Substitutions in a nanobody against a DUF1826 protein

The target is a DUF1826 domain-containing protein from Phaeodactylibacter, or possibly one domain of it.

Target sequence: MLNETVSITGCLQSENRAELQSIHQPEYQAGIWRRALPAALSEASLELLNSSWESFRFSGPVEELPAQLEQAGIHPLLKAEVLSQATWFAELMENQPLWLFFGKVQKDMCRRFHTDINTLRLLCTYYGPGTLWVRPDAIDHQKAAKGTNEEMVKDPDGVFQAGTGEVLLIKGALHEQSQYGAALHRSPAVQQSGESRLLLRIDTGGAFNFS

Starting nanobody, numbered sequentially along the chain: QVQLVESGGGLVQAGDSLRLSCAASGRTSSILAMAWFRQAPGKEREFVAAIVWRNDATYYADSVRGRFTISKDNAKNTVNLRMNSLKSEDTAIYYCAADAKDPNSTKRFAVLIKYWGQGTQVTVSS

Structure prediction before any mutation:
Amino acid sequence: MLNETVSITGCLQSENRAELQSIHQPEYQAGIWRRALPAALSEASLELLNSSWESFRFSGPVEELPAQLEQAGIHPLLKAEVLSQATWFAELMENQPLWLFFGKVQKDMCRRFHTDINTLRLLCTYYGPGTLWVRPDAIDHQKAAKGTNEEMVKDPDGVFQAGTGEVLLIKGALHEQSQYGAALHRSPAVQQSGESRLLLRIDTGGAFNFS
Amino acid sequence: QVQLVESGGGLVQAGDSLRLSCAASGRTSSILAMAWFRQAPGKEREFVAAIVWRNDATYYADSVRGRFTISKDNAKNTVNLRMNSLKSEDTAIYYCAADAKDPNSTKRFAVLIKYWGQGTQVTVSS
């Protein structure tokens, strides 16, 4: 039954993207739009993964994004999807400039649990496993800066993972409206198969765009 | 509105330690984070380390993790970078940077302005 939603401390969950407008409330450090990825979008994503295409990057005001997307060399459904998510994210962030990455990522990047030095990040995986995050009461805060993944997490049942197609919002260290602080998260471990993920990542409010 | 001045650079031998300092002045209450970047000859400027002012959270580039330590001195509005086990690859101009709130913004979420220092040379001879 997909209509049963387990409450997750510090996480705003909804099947309606519009309801995630409340992400900025202090009780949330993360938000997730629970959705199934439409079949046509899954098919377009697989086609892209099987091609020689690698990635598209953008920074600036969202108004400049459509012209650059026309040159990205991706399926029209994926262009529409990226533009939709970027436009919505820009509204969440009062049209501050965006940093956007859409592309193939090969595993083992950012596998250690960490927080971001930014205000808000959007993550959506269109093929492959999604991002993992930890509810705040499952974190050993004494070990979070220096520990291994296992040492940072005192309750393994407090680790969650976004499904393929689900849209995850995570607050970073510069977000001033967070009761629980920045969300501890990581990329999935996709080791030996050489498996690629197709990832959308959008940031704003950060000075340090190298992660 | 924010001025940053680096100090502490110099010539050292591989394996040595060095401490860089960055003093902030002006509207320092608007600072949310401070960072060190570096630029080696012929290369692009790269991130080294950062500290979030509110809660002292620290971040490091993989190439320096375990060797470098960033810290702050609230009383002097100063950020320090202690660099241990220096290698010839660490040779670069080191720049201090700060993200500060735009005081003229009416937006609910901080609009950030990035400020840069003039840089200080670190040279590690083999």

Every structure and binding effect described here is computed, and none is measured.

The first mutant combines Leu32→Asp in CDR1 with Arg108→Ser in CDR3. Leu32 grazes target Leu174 and Glu176, and the backbone of Arg108 hydrogen-bonds to target Glu94. Predicted binding is essentially unchanged, so the starting design remains the current lead. Asp32 sits near the like charge of Glu176, Ser108 bonds through its backbone to target Gln177, and binder Lys107 loses its bond to Glu94. A new contact between binder Ala33 and Leu174 may offset these costs.

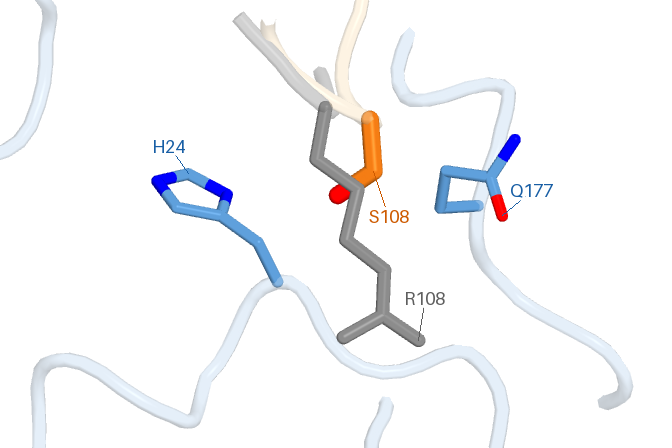
Arg108→Ser near target His24 and Gln177, with the old binder laid onto the new pose, the old side chain gray, the new one orange and target residues blue. The close-ups each come from a single predicted structure, whose polar contacts are dashed; only those that persist from model to model count as bonds in the text.

Arg54→Asn in CDR2 replaces a residue that hydrogen-bonds to the backbone of target Ala173. Predicted binding holds level, and the substitution is not kept. Asn54 finds no lasting partner, while binder Leu112 picks up target Gly205. The arginine's bond appears dispensable.

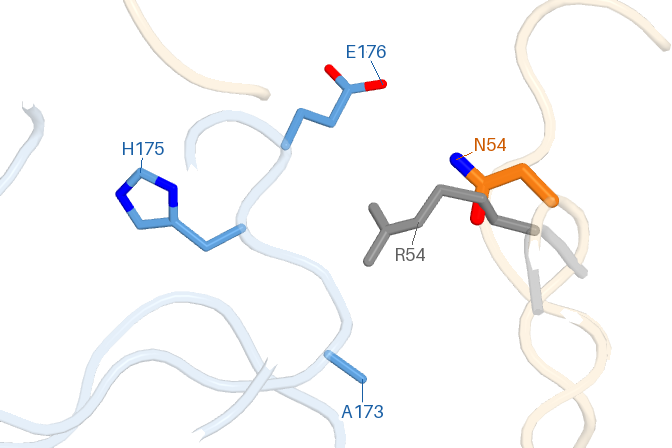
Arg54→Asn with target Ala173, His175 and Glu176.

Next, Tyr59→Val in CDR2 is paired with Ala110→Leu in CDR3. Tyr59 hydrogen-bonds to target Thr115 and lies against Thr115, Asp116 and Ile117, whereas Ala110 only brushes target Gln96 and Glu176. The mutant has weaker predicted binding and is dropped. Val59 retains just Ile117. Leu110 gains a backbone bond to Gln96 and meets target Thr119, Leu174 and Glu176, and binder Ala33 reaches Leu174, but binder Phe109 leaves target Met93. Either the lost polar contact at 59 or crowding at 110 could be responsible.

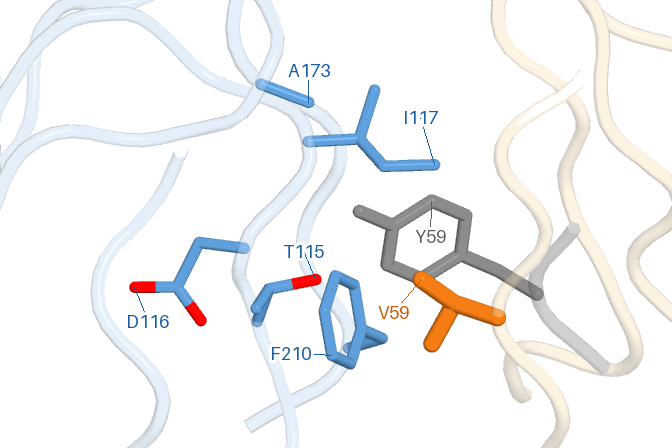
Tyr59→Val with target Thr115, Asp116, Ile117, Ala173 and Phe210.

Tyr59→Lys alters the same tyrosine alone, removing its ring from target Thr115, Asp116 and Ile117. There is no appreciable change in predicted binding, and the current lead stays. Lys59 forms a salt bridge with Asp116 and still lies along Ile117, while binder Arg65 meets target Arg112. The charge pair plausibly substitutes for the tyrosine's hydrogen bond.

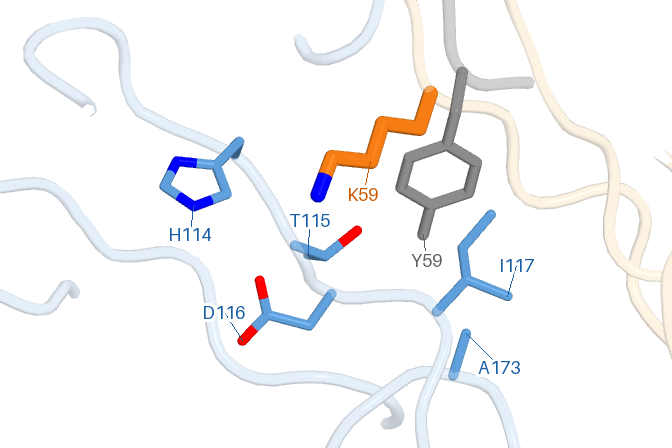
Tyr59→Lys with target His114, Thr115, Asp116, Ile117 and Ala173.

Arg54→Gln and Ala110→Met replace the binder's link to the target Ala173 backbone and the small residue beside target Gln96 and Glu176. Predicted binding comes out weaker, so neither is retained. Gln54 has no persistent contact. Met110 bonds through its backbone to Gln96 and presses against target Leu174 and Glu176, and binder Asp99 gains target Gly206. Since asparagine is tolerated at 54, bulk at 110 is the likelier cause, despite the added contacts.

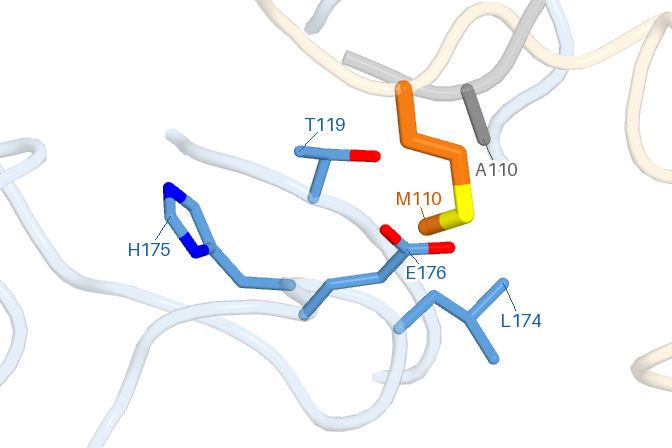
Ala110→Met with target Thr119, Leu174, His175 and Glu176.

Val111→Glu changes a CDR3 residue that just reaches target Gln96. Predicted binding is stronger, and this mutant becomes the current lead. Glu111 rests more fully against Gln96, and binder Phe109 trades side-chain contact with target Glu94 for His175. No salt bridge appears, so the gain may come from a small resettling of the loop.

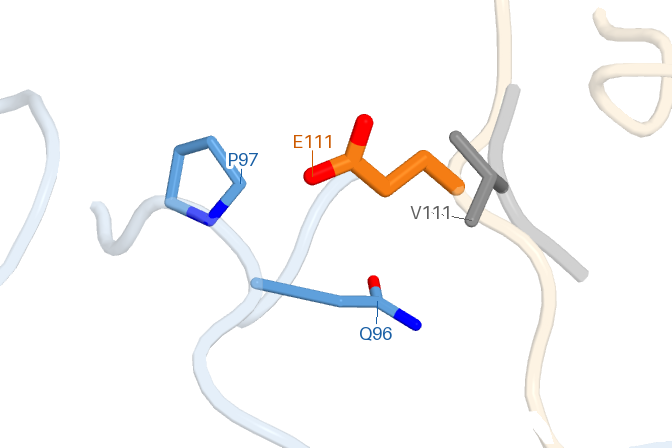
Val111→Glu with target Gln96 and Pro97.

Leu32→Tyr and Val52→Tyr put aromatic rings into CDR1 and CDR2. Leu32 skims target Leu174 and Glu176, and Val52 sits against target Ile117. Predicted binding is much weaker, and the pair is discarded. The mutant cannot be placed reliably on the target, leaving no contacts to interpret. One or both rings may be too large for this surface.

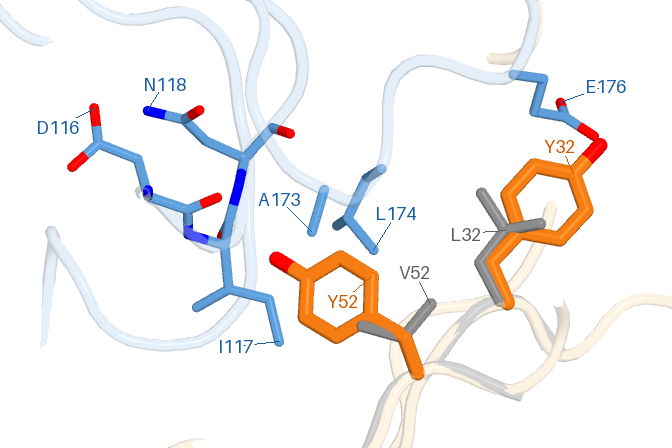
Val52→Tyr and Leu32→Tyr laid onto the earlier pose, with target Asp116, Ile117, Asn118, Ala173, Leu174 and Glu176.

Another mutant carries Ala50→Asp in CDR2 and Phe109→Met in CDR3. Ala50 lightly touches target Ile117. Phe109 nestles against target His24, Met93 and His175, its backbone bonded to Glu94 and Gln96. The pair makes predicted binding far weaker and is set aside. Met109 preserves all those contacts and adds target Thr119, while Asp50 pushes against Ile117. A carboxylate confined beside a hydrophobic side chain is the more plausible culprit.

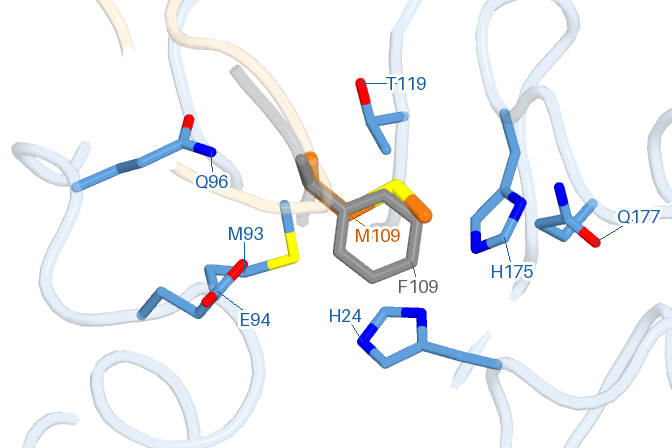
Phe109→Met with target His24, Met93, Glu94, Gln96, Thr119, His175 and Gln177.

Val52→Tyr is now combined with Ala110→Leu. The valine contacts target Ile117, and the alanine grazes target Gln96. Much weaker predicted binding follows, and the current lead stands. Again no trustworthy bound arrangement emerges. Tyr52 is common to both such mutants, which suggests limited room beside Ile117, although it is never tested alone.

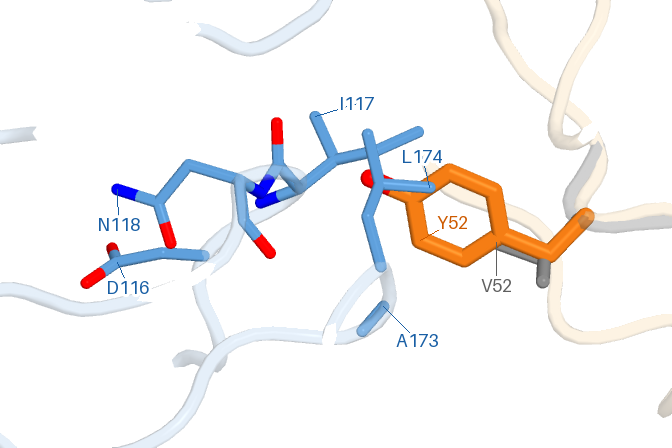
Val52→Tyr laid onto the earlier pose, with target Asp116, Ile117, Asn118, Ala173 and Leu174.

Lys101→Gly and Ala110→Val both fall in CDR3, where Lys101 forms a salt bridge with target Glu176 and Ala110 brushes target Gln96. Predicted binding is weaker, and both are dropped. Gly101 makes no stable contact, and Val110 touches Gln96 as lightly as alanine does. The missing salt bridge is a natural explanation, though a more flexible loop or the branched valine could contribute.

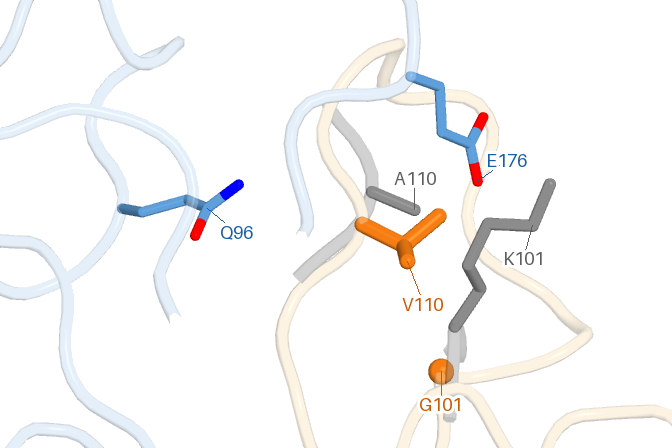
Ala110→Val and Lys101→Gly with target Gln96 and Glu176.

Ala33→Gly in CDR1 comes with Asp99→Thr in CDR3. Ala33 makes glancing contact with target Ile117 and Leu174, while Asp99 lies against target Ala207 and hydrogen-bonds to its backbone. This mutant is far weaker in predicted binding and is not kept. Its position on the target is too uncertain to show why. Glycine might loosen CDR1, or the short, branched threonine might fail to reach the target backbone.

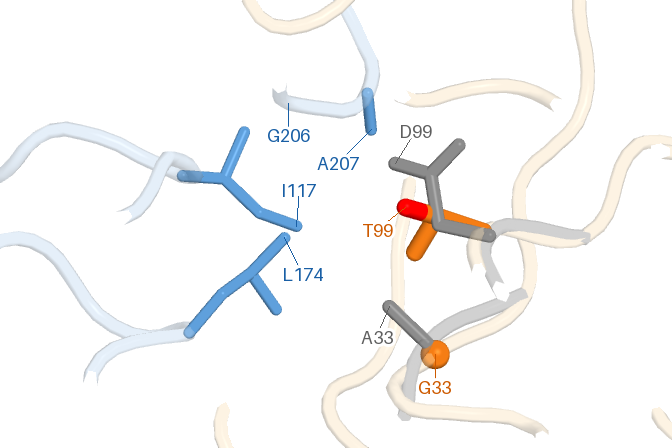
Asp99→Thr and Ala33→Gly laid onto the earlier pose, with target Ile117, Leu174, Gly206 and Ala207.

Asp99→Lys and Lys101→Arg replace the binder residues bonded to the target Ala207 backbone and to target Glu176, respectively. Predicted binding stays about the same, as does the current lead. Arg101 maintains the salt bridge. Lys99 bonds to the backbones of target Gly205 and Gly206 and lies along Leu174, Gly206 and Phe208, and binder Leu112 also meets Leu174. Backbone groups offer both donors and acceptors, which may be why either charge works at 99.

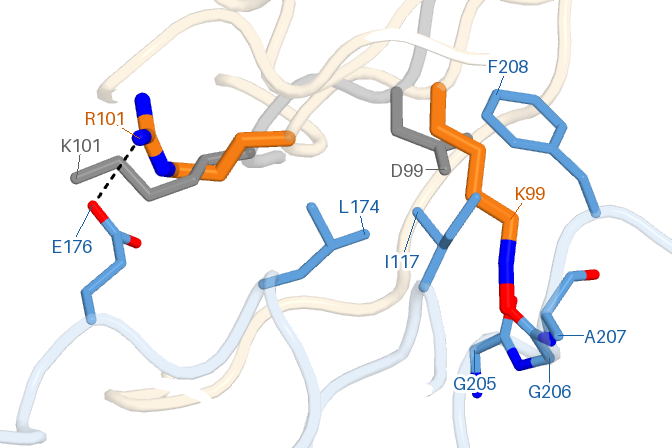
Asp99→Lys and Lys101→Arg with target Ile117, Leu174, Glu176, Gly205, Gly206, Ala207 and Phe208.

Phe109→Thr removes the binder ring that sits against target His24, Met93 and His175, from a residue whose backbone bonds to Glu94 and Gln96. The effect on predicted binding is negligible, and the substitution is not carried forward. Thr109 touches Met93 and target Thr119 and keeps the Gln96 bond, while binder Leu32 settles against target Glu176. This site apparently does not require an aromatic ring.

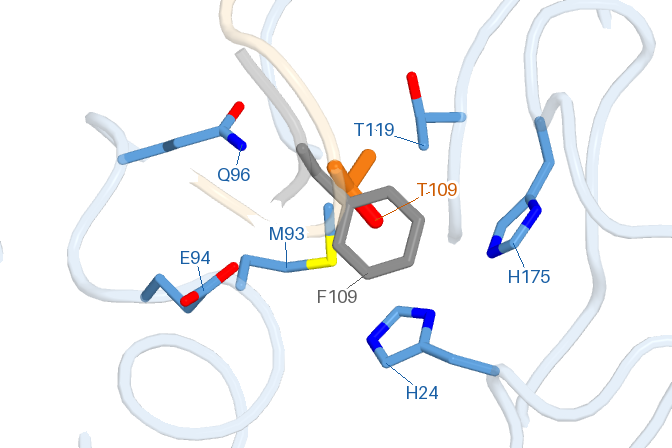
Phe109→Thr with target His24, Met93, Glu94, Gln96, Thr119 and His175.

Trp53→Met in CDR2 is paired with Phe109→Leu. Trp53 has no consistent target partner, and Phe109 contacts target His24, Met93 and His175 and bonds to Glu94 and Gln96. Together they give stronger predicted binding, and both enter the current lead. Met53 also stays clear of the target. Leu109 keeps His24, Met93 and the Gln96 bond, and framework Phe37 gains target Phe210. A compact hydrophobe at 109 may seat the binder better, but an indirect effect of Met53 is also possible.

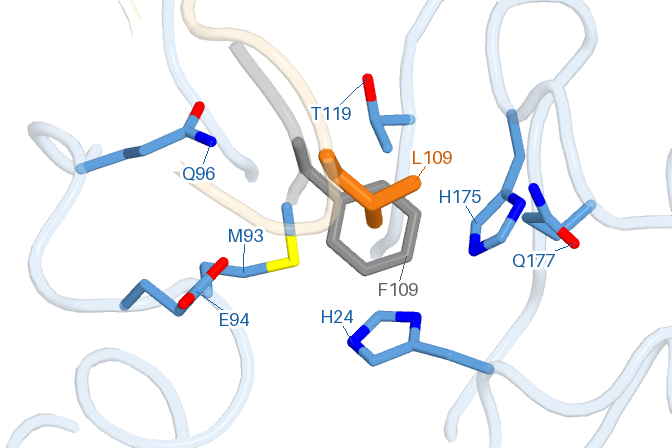
Phe109→Leu with target His24, Met93, Glu94, Gln96, Thr119, His175 and Gln177.

Ala50→Phe enlarges the CDR2 residue that lightly touches target Ile117. Predicted binding is much weaker, so alanine stays. Phe50 contacts both Ile117 and target Leu174, which would seem to suit it chemically. Given the similar result with the Asp50 mutant, the space is probably too tight for a large side chain.

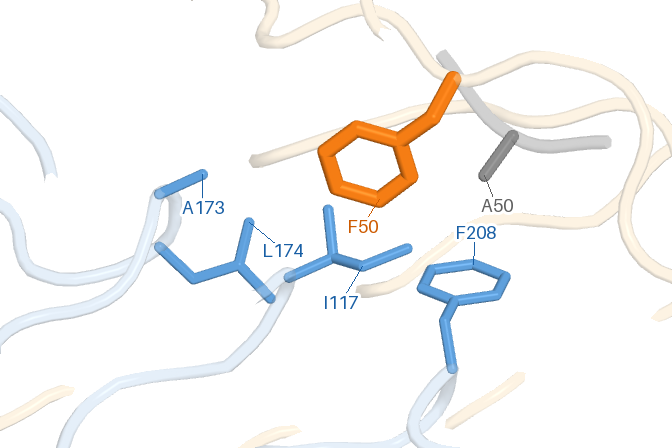
Ala50→Phe with target Ile117, Ala173, Leu174 and Phe208.

Tyr59→Met and Leu109→Lys come next. Tyr59 hydrogen-bonds to target Thr115 and rests on Thr115 and Ile117, while Leu109 contacts target His24 and Met93 and bonds through its backbone to Gln96. The result is far weaker predicted binding, and neither is kept. Met59 spreads over target Thr115, Asp116, Ile117 and Phe210 without a polar bond. Lys109 keeps leucine's contacts and adds a backbone bond to target Glu94. Binder Arg108 gains a salt bridge to Glu94 and Val52 firms up against Ile117, but Phe37 loses Phe210. The contacts alone do not explain so large a drop; a charge beside Met93 or the lost bond at 59 may be costly.

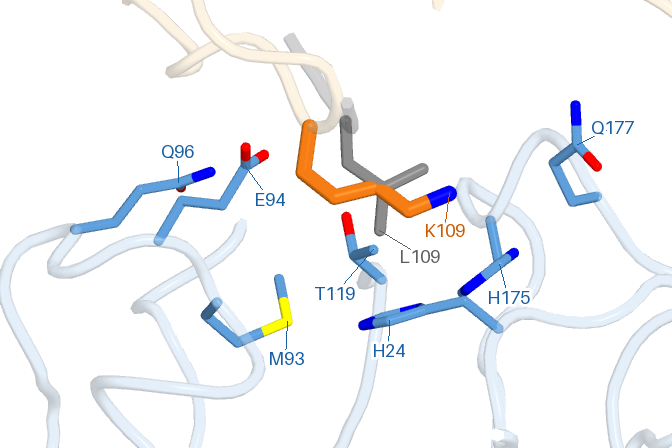
Leu109→Lys with target His24, Met93, Glu94, Gln96, Thr119, His175 and Gln177.

In CDR3, Glu111→Val restores the original residue and is combined with Lys114→Leu. Glu111 rests on target Gln96, and Lys114 now only skims target Gly206, Ala207 and Phe208. Predicted binding is stronger, making this mutant the current lead. Val111 holds the Gln96 contact, and Leu114 fits against Ala207 and Phe208. Binder Leu109 also gains target Glu94, and Ala110 forms a backbone bond to Gln96. Leucine's match to a nonpolar patch is the likelier source, since glutamate earlier outperforms valine at 111, though the substitutions are not separated.

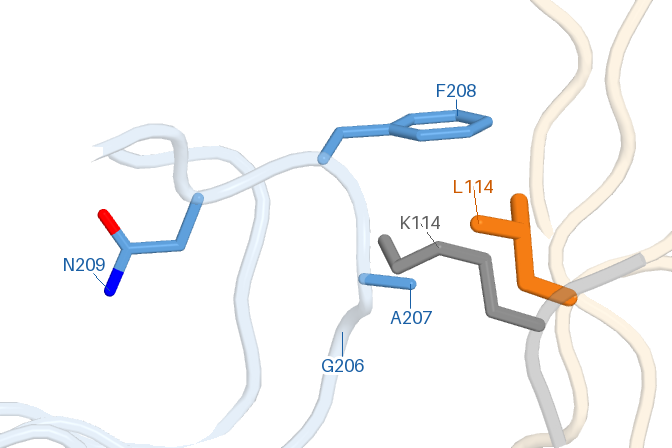
Lys114→Leu with target Gly206, Ala207, Phe208 and Asn209.

Ala50→Thr modestly enlarges the binder alanine that grazes target Ile117 and Phe208. Weaker predicted binding results, and the current lead is retained. Thr50 presses on Ile117. Charged, aromatic and small polar replacements all appear in weaker mutants, suggesting that size is the shared problem.

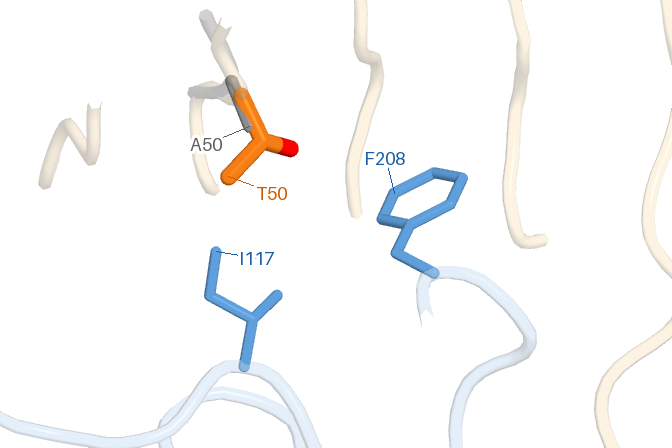
Ala50→Thr with target Ile117 and Phe208.

The best design overall carries Trp53→Met, Phe109→Leu and Lys114→Leu, with position 111 back at valine. Its predicted binding is far stronger than that of the starting nanobody, and its interface is modelled with confidence.

Final sequence: QVQLVESGGGLVQAGDSLRLSCAASGRTSSILAMAWFRQAPGKEREFVAAIVMRNDATYYADSVRGRFTISKDNAKNTVNLRMNSLKSEDTAIYYCAADAKDPNSTKRLAVLILYWGQGTQVTVSS

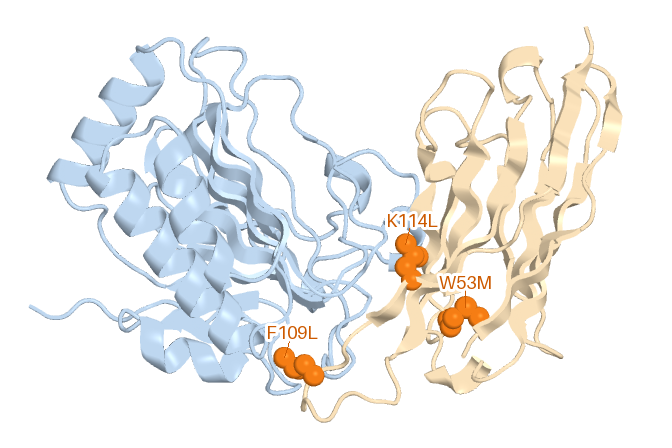
The whole final complex, with the target pale blue, the binder pale orange and side chains that differ from the start as orange spheres.

The predictions favor a largely nonpolar surface around target Phe208 and Phe210, supplied by binder Ala33, Ala35, Phe37, Phe47, Ala97 and Leu114. Binder Leu32 and Leu112 cover target Leu174. Beside target His24 and Met93, they favor leucine at binder position 109, with threonine also tolerated. The surrounding CDR3 residues hydrogen-bond to target Glu94 and Gln96, largely through their backbone, and Val111 leans on Gln96.

The favored polar contacts are a positive residue at binder 101 facing target Glu176, a side chain at 99 that can bond to the target backbone from Gly205 to Ala207, and tyrosine or lysine at 59 to engage target Thr115 or Asp116. Arg54 also bonds to the target backbone but appears replaceable.

Above all, the predictions favor keeping binder Ala50 small beside target Ile117. Paired substitutions also argue, less directly, against tyrosine at 52, larger residues at 110, lysine at 109, a purely nonpolar residue at 59, and Gly33 together with Thr99. Extra contacts from larger side chains repeatedly come with weaker predicted binding, so fit appears to matter more here than reach.